Substitutions in a minibinder against a Kribbella fibronectin type-III domain-containing protein

The target is a fibronectin type-III domain-containing protein from Kribbella.

Target sequence: MAAVVVGALAVVNRKDQSDHQPISGSTPSPASTPALVVKLQPPADHSTYVELTWTGPPDVNYAVVVAQVGKPADLKLVYKRTKYKVAVVPGVQYCFAVQATDGINTTETDPRPVRDAQCAH

Starting binder: PTAKELLRQIFKITSIYFRNRQEGPDPELERELKRSLRMLLKRFREAMENNPEEFEDPDDDDDAEEEEEQ

Nothing here is measured: every structure and every effect on binding is a model's prediction.

The first mutant changes the binder's Phe18 to Tyr, Pro58 to Leu and Asp60 to Pro. Modelled with the target, it appears to bind more strongly, and it becomes the best design so far. Tyr18, in helix 1, still rests on target Thr107 and Glu108, but also reaches Ile23 and hydrogen-bonds to the backbone of Gln21, which the phenylalanine side chain cannot do. Loop residue Leu58 meets target Tyr79, where proline had no steady contact. In helix 3, Asp60 only grazed target Arg81, whereas Pro60 lies against Val78, Tyr79, Arg81 and Tyr84. The pose shifts, and binder Phe11 gains a backbone hydrogen bond to target Gln99. Added nonpolar contact plausibly helps, though no single substitution can take the credit.

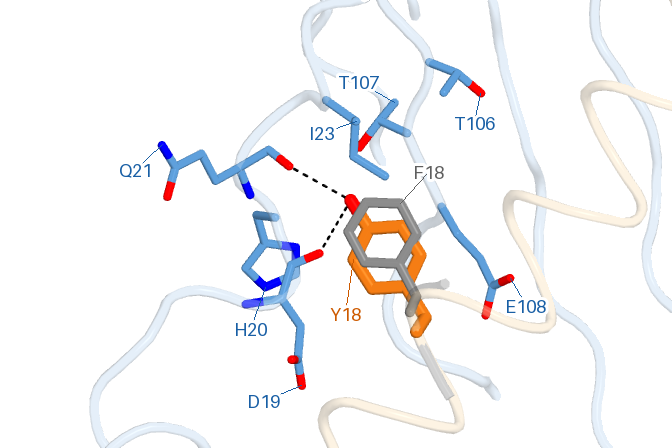
Phe18 to Tyr, with the old binder laid onto the new pose, showing the old side chain in gray, the new in orange, and target residues including Gln21, Ile23, Thr107 and Glu108 in blue. In every panel, a dashed line is a polar contact in that particular model; the description keeps to bonds found in a majority of the models.

Ser15 to Phe is predicted neither to help nor to hurt binding. This helix 1 position trades a hydrogen bond to target Gln99 for packing against Val65 and Ala73, while binder Phe11 loses target Leu75. The gains and losses may cancel, and serine stays.

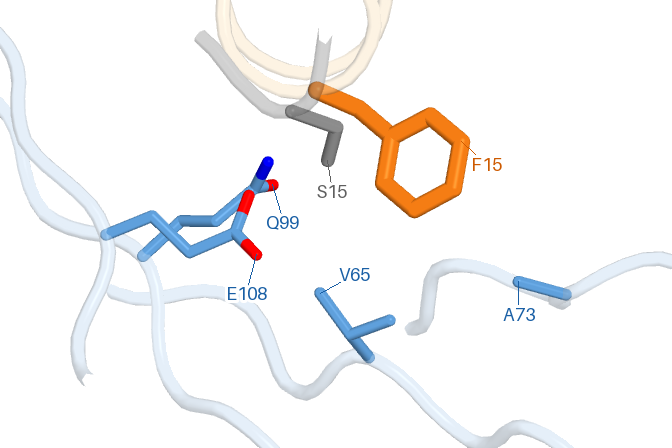
Ser15 to Phe, with target Val65, Ala73, Gln99 and Glu108.

For Thr14 to Val, Ser15 to Thr and Asp61 to Gly, the model gives impaired binding. Val14 keeps threonine's packing on target Gln99 and Thr106 but has no hydroxyl to bond with Thr106. Thr15 preserves the bond to Gln99. Gly61 gives up a faint contact with target Tyr84 and may loosen helix 3, and the nearby salt bridge from binder Asp59 to target Arg81 disappears. Either region could be responsible.

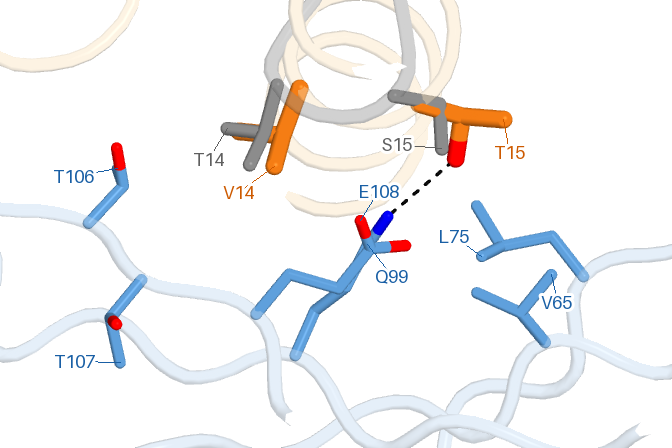
Thr14 to Val and Ser15 to Thr, with target Gln99 and Thr106.

The Glu23 to Asp mutant is expected to associate as readily as the best design so far. Neither acid makes steady contact with the target from this loop position, and the substitution is dropped.

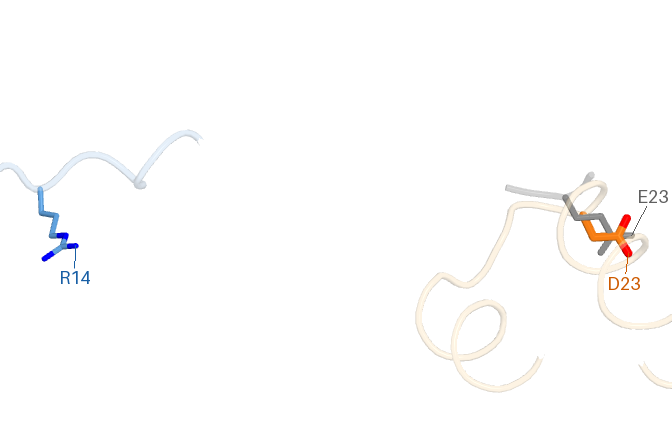
Glu23 to Asp, with target Arg14.

Applied to the best design so far, Arg19 to Lys is computed to be neutral for binding. Helix 1 loses a salt bridge to target Glu108, but binder Ser15 picks up a hydrogen bond to the same acid, perhaps compensating. Arginine is retained.

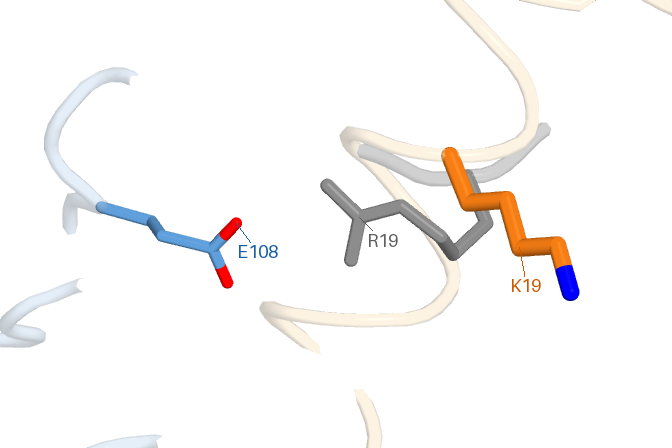
Arg19 to Lys, with target Glu108.

The mutant with Arg21 to Glu, Arg45 to Lys and Leu58 to Phe is predicted to be a far worse binder. From helix 2, Arg45 lay against target Gly103 and hydrogen-bonded to its backbone, while the shorter lysine hardly reaches it. Phe58 still meets target Tyr79, though binder Pro60 loses Tyr84. Position 21 has no steady contact with either charge. The missing arginine bond is a plausible cause, but it is not tested alone.

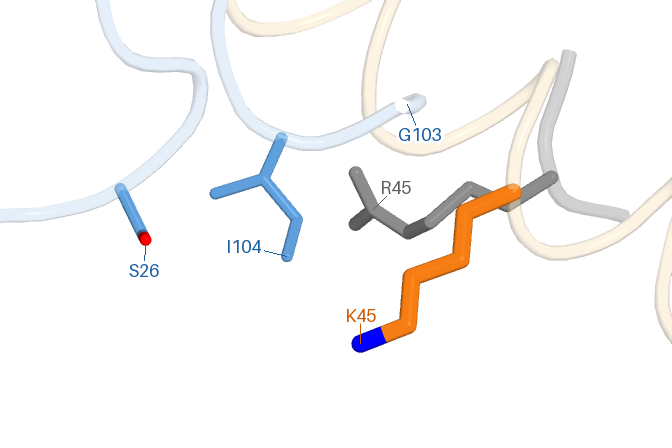
Arg45 to Lys, with target Gly103 and Ile104.

With Arg8 to Pro, Lys12 to Glu and Arg45 to Ile, the modelled binder seems weaker. Ile45 covers target Gly103 but cannot donate a side-chain hydrogen bond. Pro8 still touches target Leu77, although proline tends to distort a helix, and position 12 remains marginal at Leu75. The pose shifts, costing the binder its Phe11 backbone bond and Asp59 salt bridge.

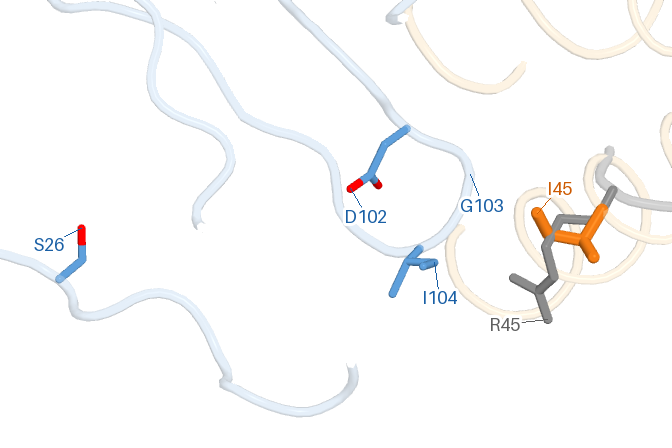
Arg45 to Ile, with target Asp102, Gly103 and Ile104.

Together, Ser15 to Asn, Phe55 to Trp and Leu58 to Ile hurt predicted binding. Asn15 only brushes target Gln99 where serine bonded to it. Trp55 keeps the loop's contacts with target Asn61 and Tyr79, but the beta-branched Ile58 leaves Tyr79. Binder Phe11 also loses target Leu75 and its bond to Gln99, so the cost may be spread over both regions.

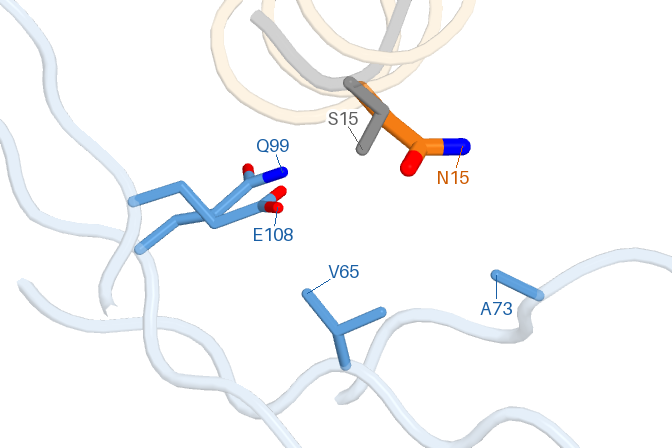
Ser15 to Asn, with target Val65, Ala73, Gln99 and Glu108.

The model reports impaired binding for Arg8 to Gln, Arg21 to His and Pro25 to Ala. Gln8 packs against target Leu77 as arginine did, and positions 21 and 25 have no steady contact before or after. The losses are distant: binder Asp59 leaves target Arg81, and Pro60 leaves Val78 and Tyr84. The substituted residues' own contacts do not explain this.

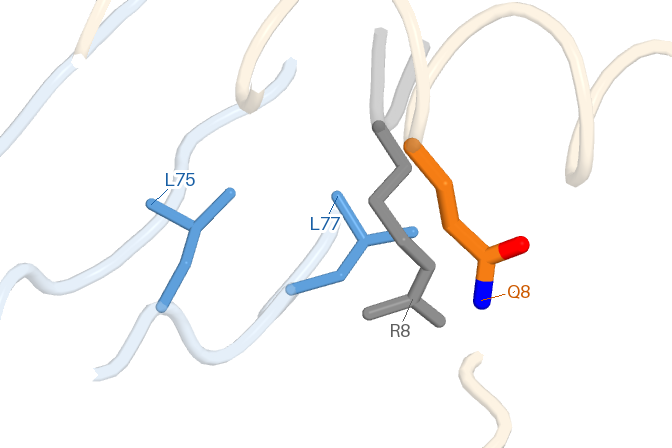
Arg8 to Gln, with target Leu75 and Leu77.

The Phe55 to Leu mutant is expected to associate more readily, and it is carried forward as the best design so far. Leucine only skims target Asn61 and Tyr79, where phenylalanine packed, but binder Asp61 gains a hydrogen bond to target Tyr84. A smaller nonpolar side chain in this loop may let helix 3 settle against the target, so less contact at one position need not mean a poorer interface.

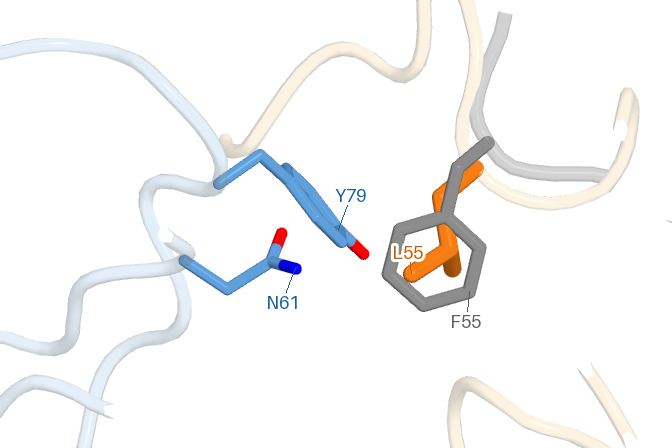
Phe55 to Leu, with target Asn61 and Tyr79.

Asp59 to Glu is neutral for modelled binding and is not kept. The longer acid loses the salt bridge to target Arg81. As the pose shifts, helix 3 gives up hydrogen bonds to target Lys76 and Tyr84, while binder Tyr17 and Tyr18 pick up target Ile23. The salt bridge appears dispensable when other contacts replace it.

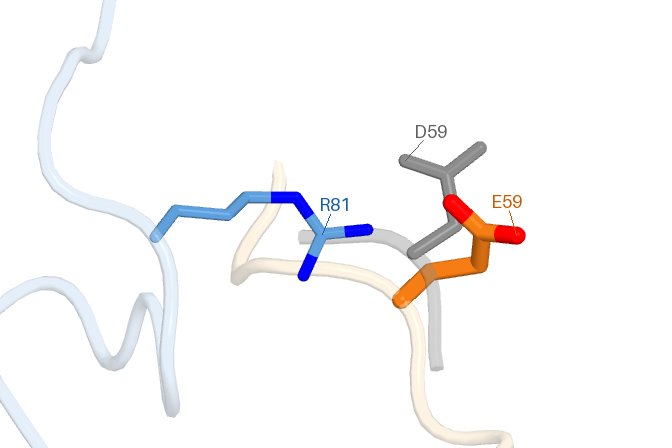
Asp59 to Glu, with target Arg81.

The Glu67 to Asp mutant is predicted to be as good a binder as the best design so far, which stands. This part of helix 3 has no steady target contact with either side chain.

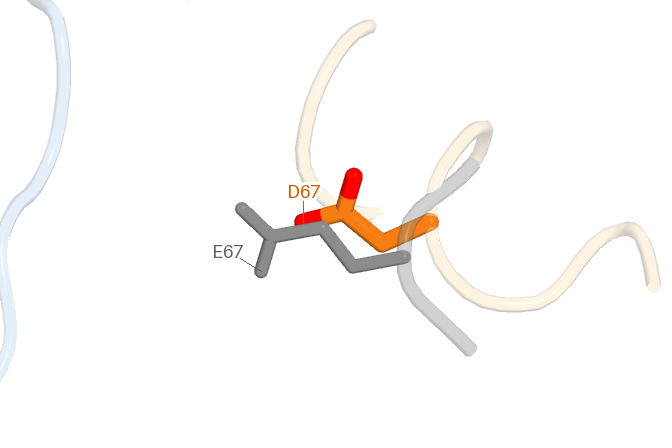
Glu67 to Asp, with no target residue close enough to draw.

Modelled with Phe11 to Leu, Lys12 to Asp and Leu55 to Asn, the binder appears far weaker. Phe11 in helix 1 spanned target Tyr62, Ala63, Leu75, Leu77, Gln99, Ala100 and Thr101. Leucine keeps the backbone bond but packs only against Ala63 and Gln99. Asp12 stays marginal, Asn55 has no steady contact, and the shifted pose strips contacts from binder Asp59 and Pro60. Underfilling the broad, largely nonpolar site beneath the ring is the likeliest cause, although the other substitutions may contribute.

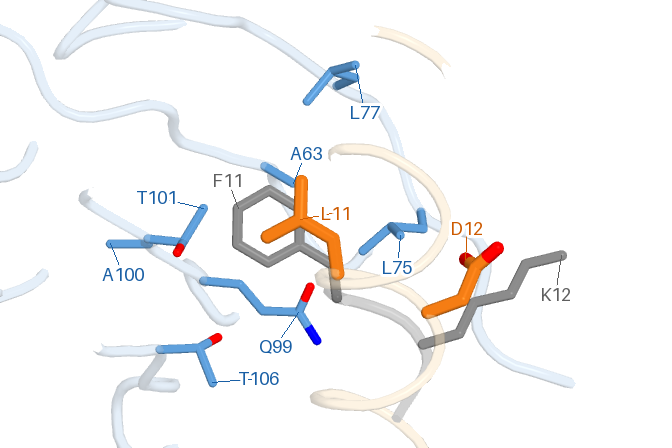
Phe11 to Leu and Lys12 to Asp, with target Ala63, Leu75, Leu77, Gln99 and Thr101.

Gln22 to Ile neither helps nor hurts computed binding. At the end of helix 1, isoleucine still touches target His121 but loses the hydrogen bond to its backbone, which apparently contributes little. Glutamine stays.

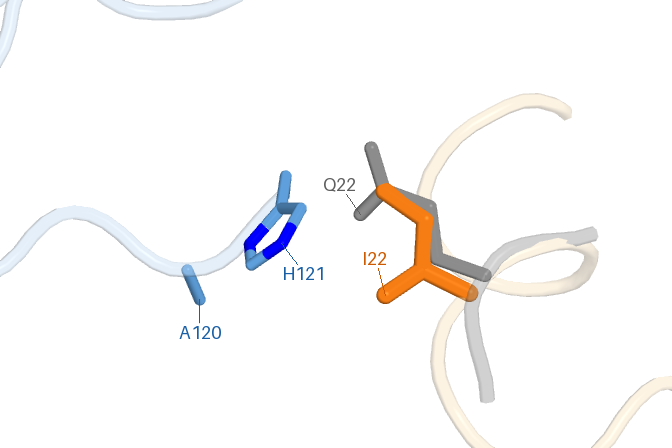
Gln22 to Ile, with target Ala120 and His121.

For Lys12 to Arg, Leu58 to Ala and Asp59 to Glu, predicted binding is essentially unaltered, and none is kept. Arg12 remains at the edge of target Leu75, Ala58 still reaches Tyr79, and Glu59 again lacks the salt bridge. In the shifted pose, binder Asp61 trades its bond to target Tyr84 for bonds to the Leu77 backbone. This stretch seems able to dock in more than one way.

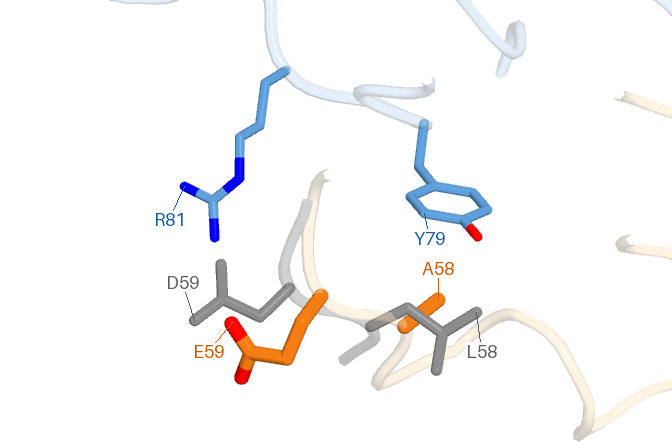
Asp59 to Glu and Leu58 to Ala, with target Tyr79 and Arg81.

The mutant carrying Lys34 to Arg, Leu41 to Asn and Pro60 to Ala is expected to associate about as readily as the best design so far, and is set aside. Position 34 loses only a faint touch on target Ser24. Asn41 keeps helix 2 against target Gly103 and Ile104, dropping Asn105 but bonding to Thr101. Ala60 retains target Val78, Arg81 and Tyr84 while losing Lys76 and Tyr79. The pose shifts and binder Thr14 and Leu37 leave target Thr106, a loss that new contacts may offset.

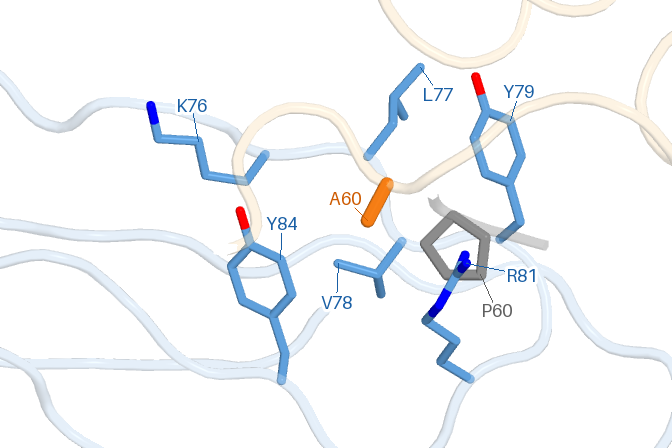
Pro60 to Ala, with target Lys76, Val78, Tyr79, Arg81 and Tyr84.

Applied together, Gln22 to His, Leu37 to Asp and Arg38 to Asn disfavor binding in the model. His22 still packs and bonds with target His121, and position 38 has no steady contact either way. Asp37 largely withdraws from target Thr106, as does binder Thr14, though Leu41 moves in. A charge in place of leucine may suit this spot poorly, and both aspartate and asparagine could weaken helix 2.

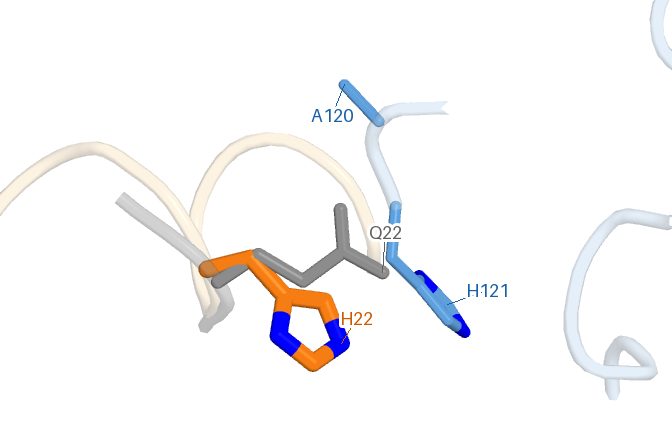
Gln22 to His, with target Ala120 and His121.

The Gln22 to Ala mutant is predicted to bind about as well as the best design so far, and is not adopted. Alanine gives up the hydrogen bond and most of the packing with target His121, further suggesting that this contact is peripheral.

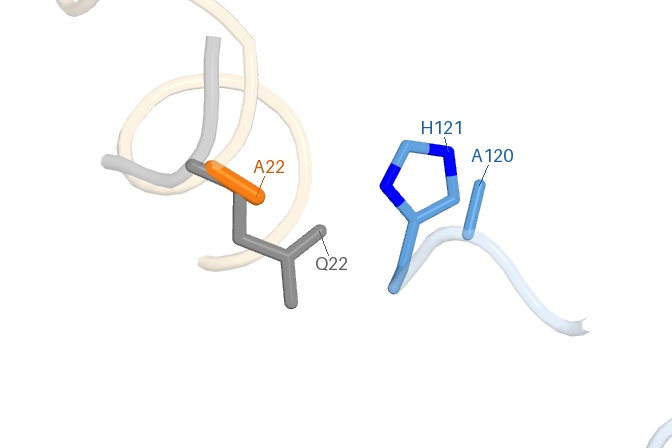
Gln22 to Ala, with target Ala120 and His121.

With Phe11 to His, Leu37 to Tyr and Arg45 to Glu, the modelled binder seems far weaker. The model cannot place it reliably, so new contacts cannot be read. A smaller, more polar ring may suit the site around target Ala63 and Leu77 poorly, tyrosine may crowd Thr106, and glutamate cannot donate arginine's bond to Gly103. These possibilities remain unseparated.

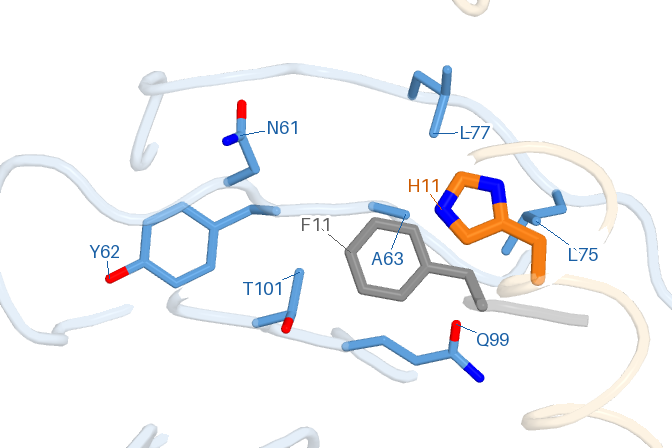
Phe11 to His, laid onto the earlier design's pose, with target Ala63, Leu75, Leu77, Gln99 and Thr101.

The best design overall carries Phe18 to Tyr, Phe55 to Leu, Pro58 to Leu and Asp60 to Pro. It is predicted to bind far better than the starting binder, with a confidently modelled interface.

Final binder: PTAKELLRQIFKITSIYYRNRQEGPDPELERELKRSLRMLLKRFREAMENNPEELEDLDPDDDAEEEEEQ

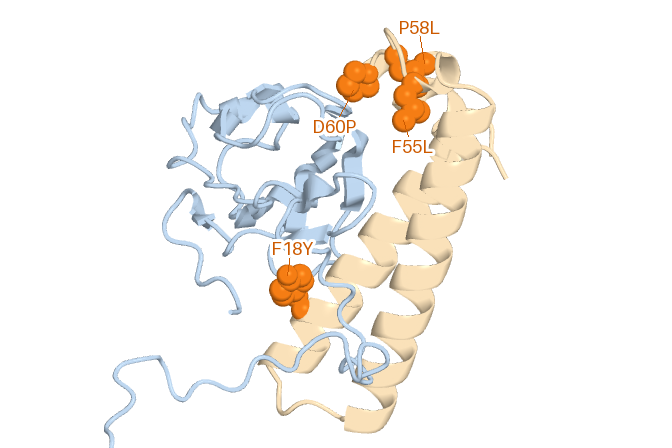
The final complex, with the target pale blue, the binder pale orange and the side chains that differ from the start as orange spheres.

The predictions favor a large nonpolar ring at binder position 11, covering the target strands around Ala63, Leu75, Leu77 and Gln99, with Leu7 alongside on Leu77 and Tyr79. The best design also has hydroxyls at binder 14 and 15 for target Thr106 and Gln99, though each bond is lost in some mutant without predicted cost, and tyrosine at 18 over Thr107 and Glu108. In helix 2, the predictions favor leucine at 37 against target Thr106 and arginine at 45 for the Gly103 backbone. Around target Tyr79, Arg81 and Tyr84, they favor leucine over phenylalanine at binder 55, the only gain isolated to one substitution, and compact nonpolar side chains such as Leu58 and Pro60. Binder positions 22, 23 and 67 tolerate the single changes tried. The changes to avoid are a smaller or more polar side chain at 11, an acid at 37, and replacement of Arg8 or Arg45, bearing in mind that each was modelled only alongside other substitutions.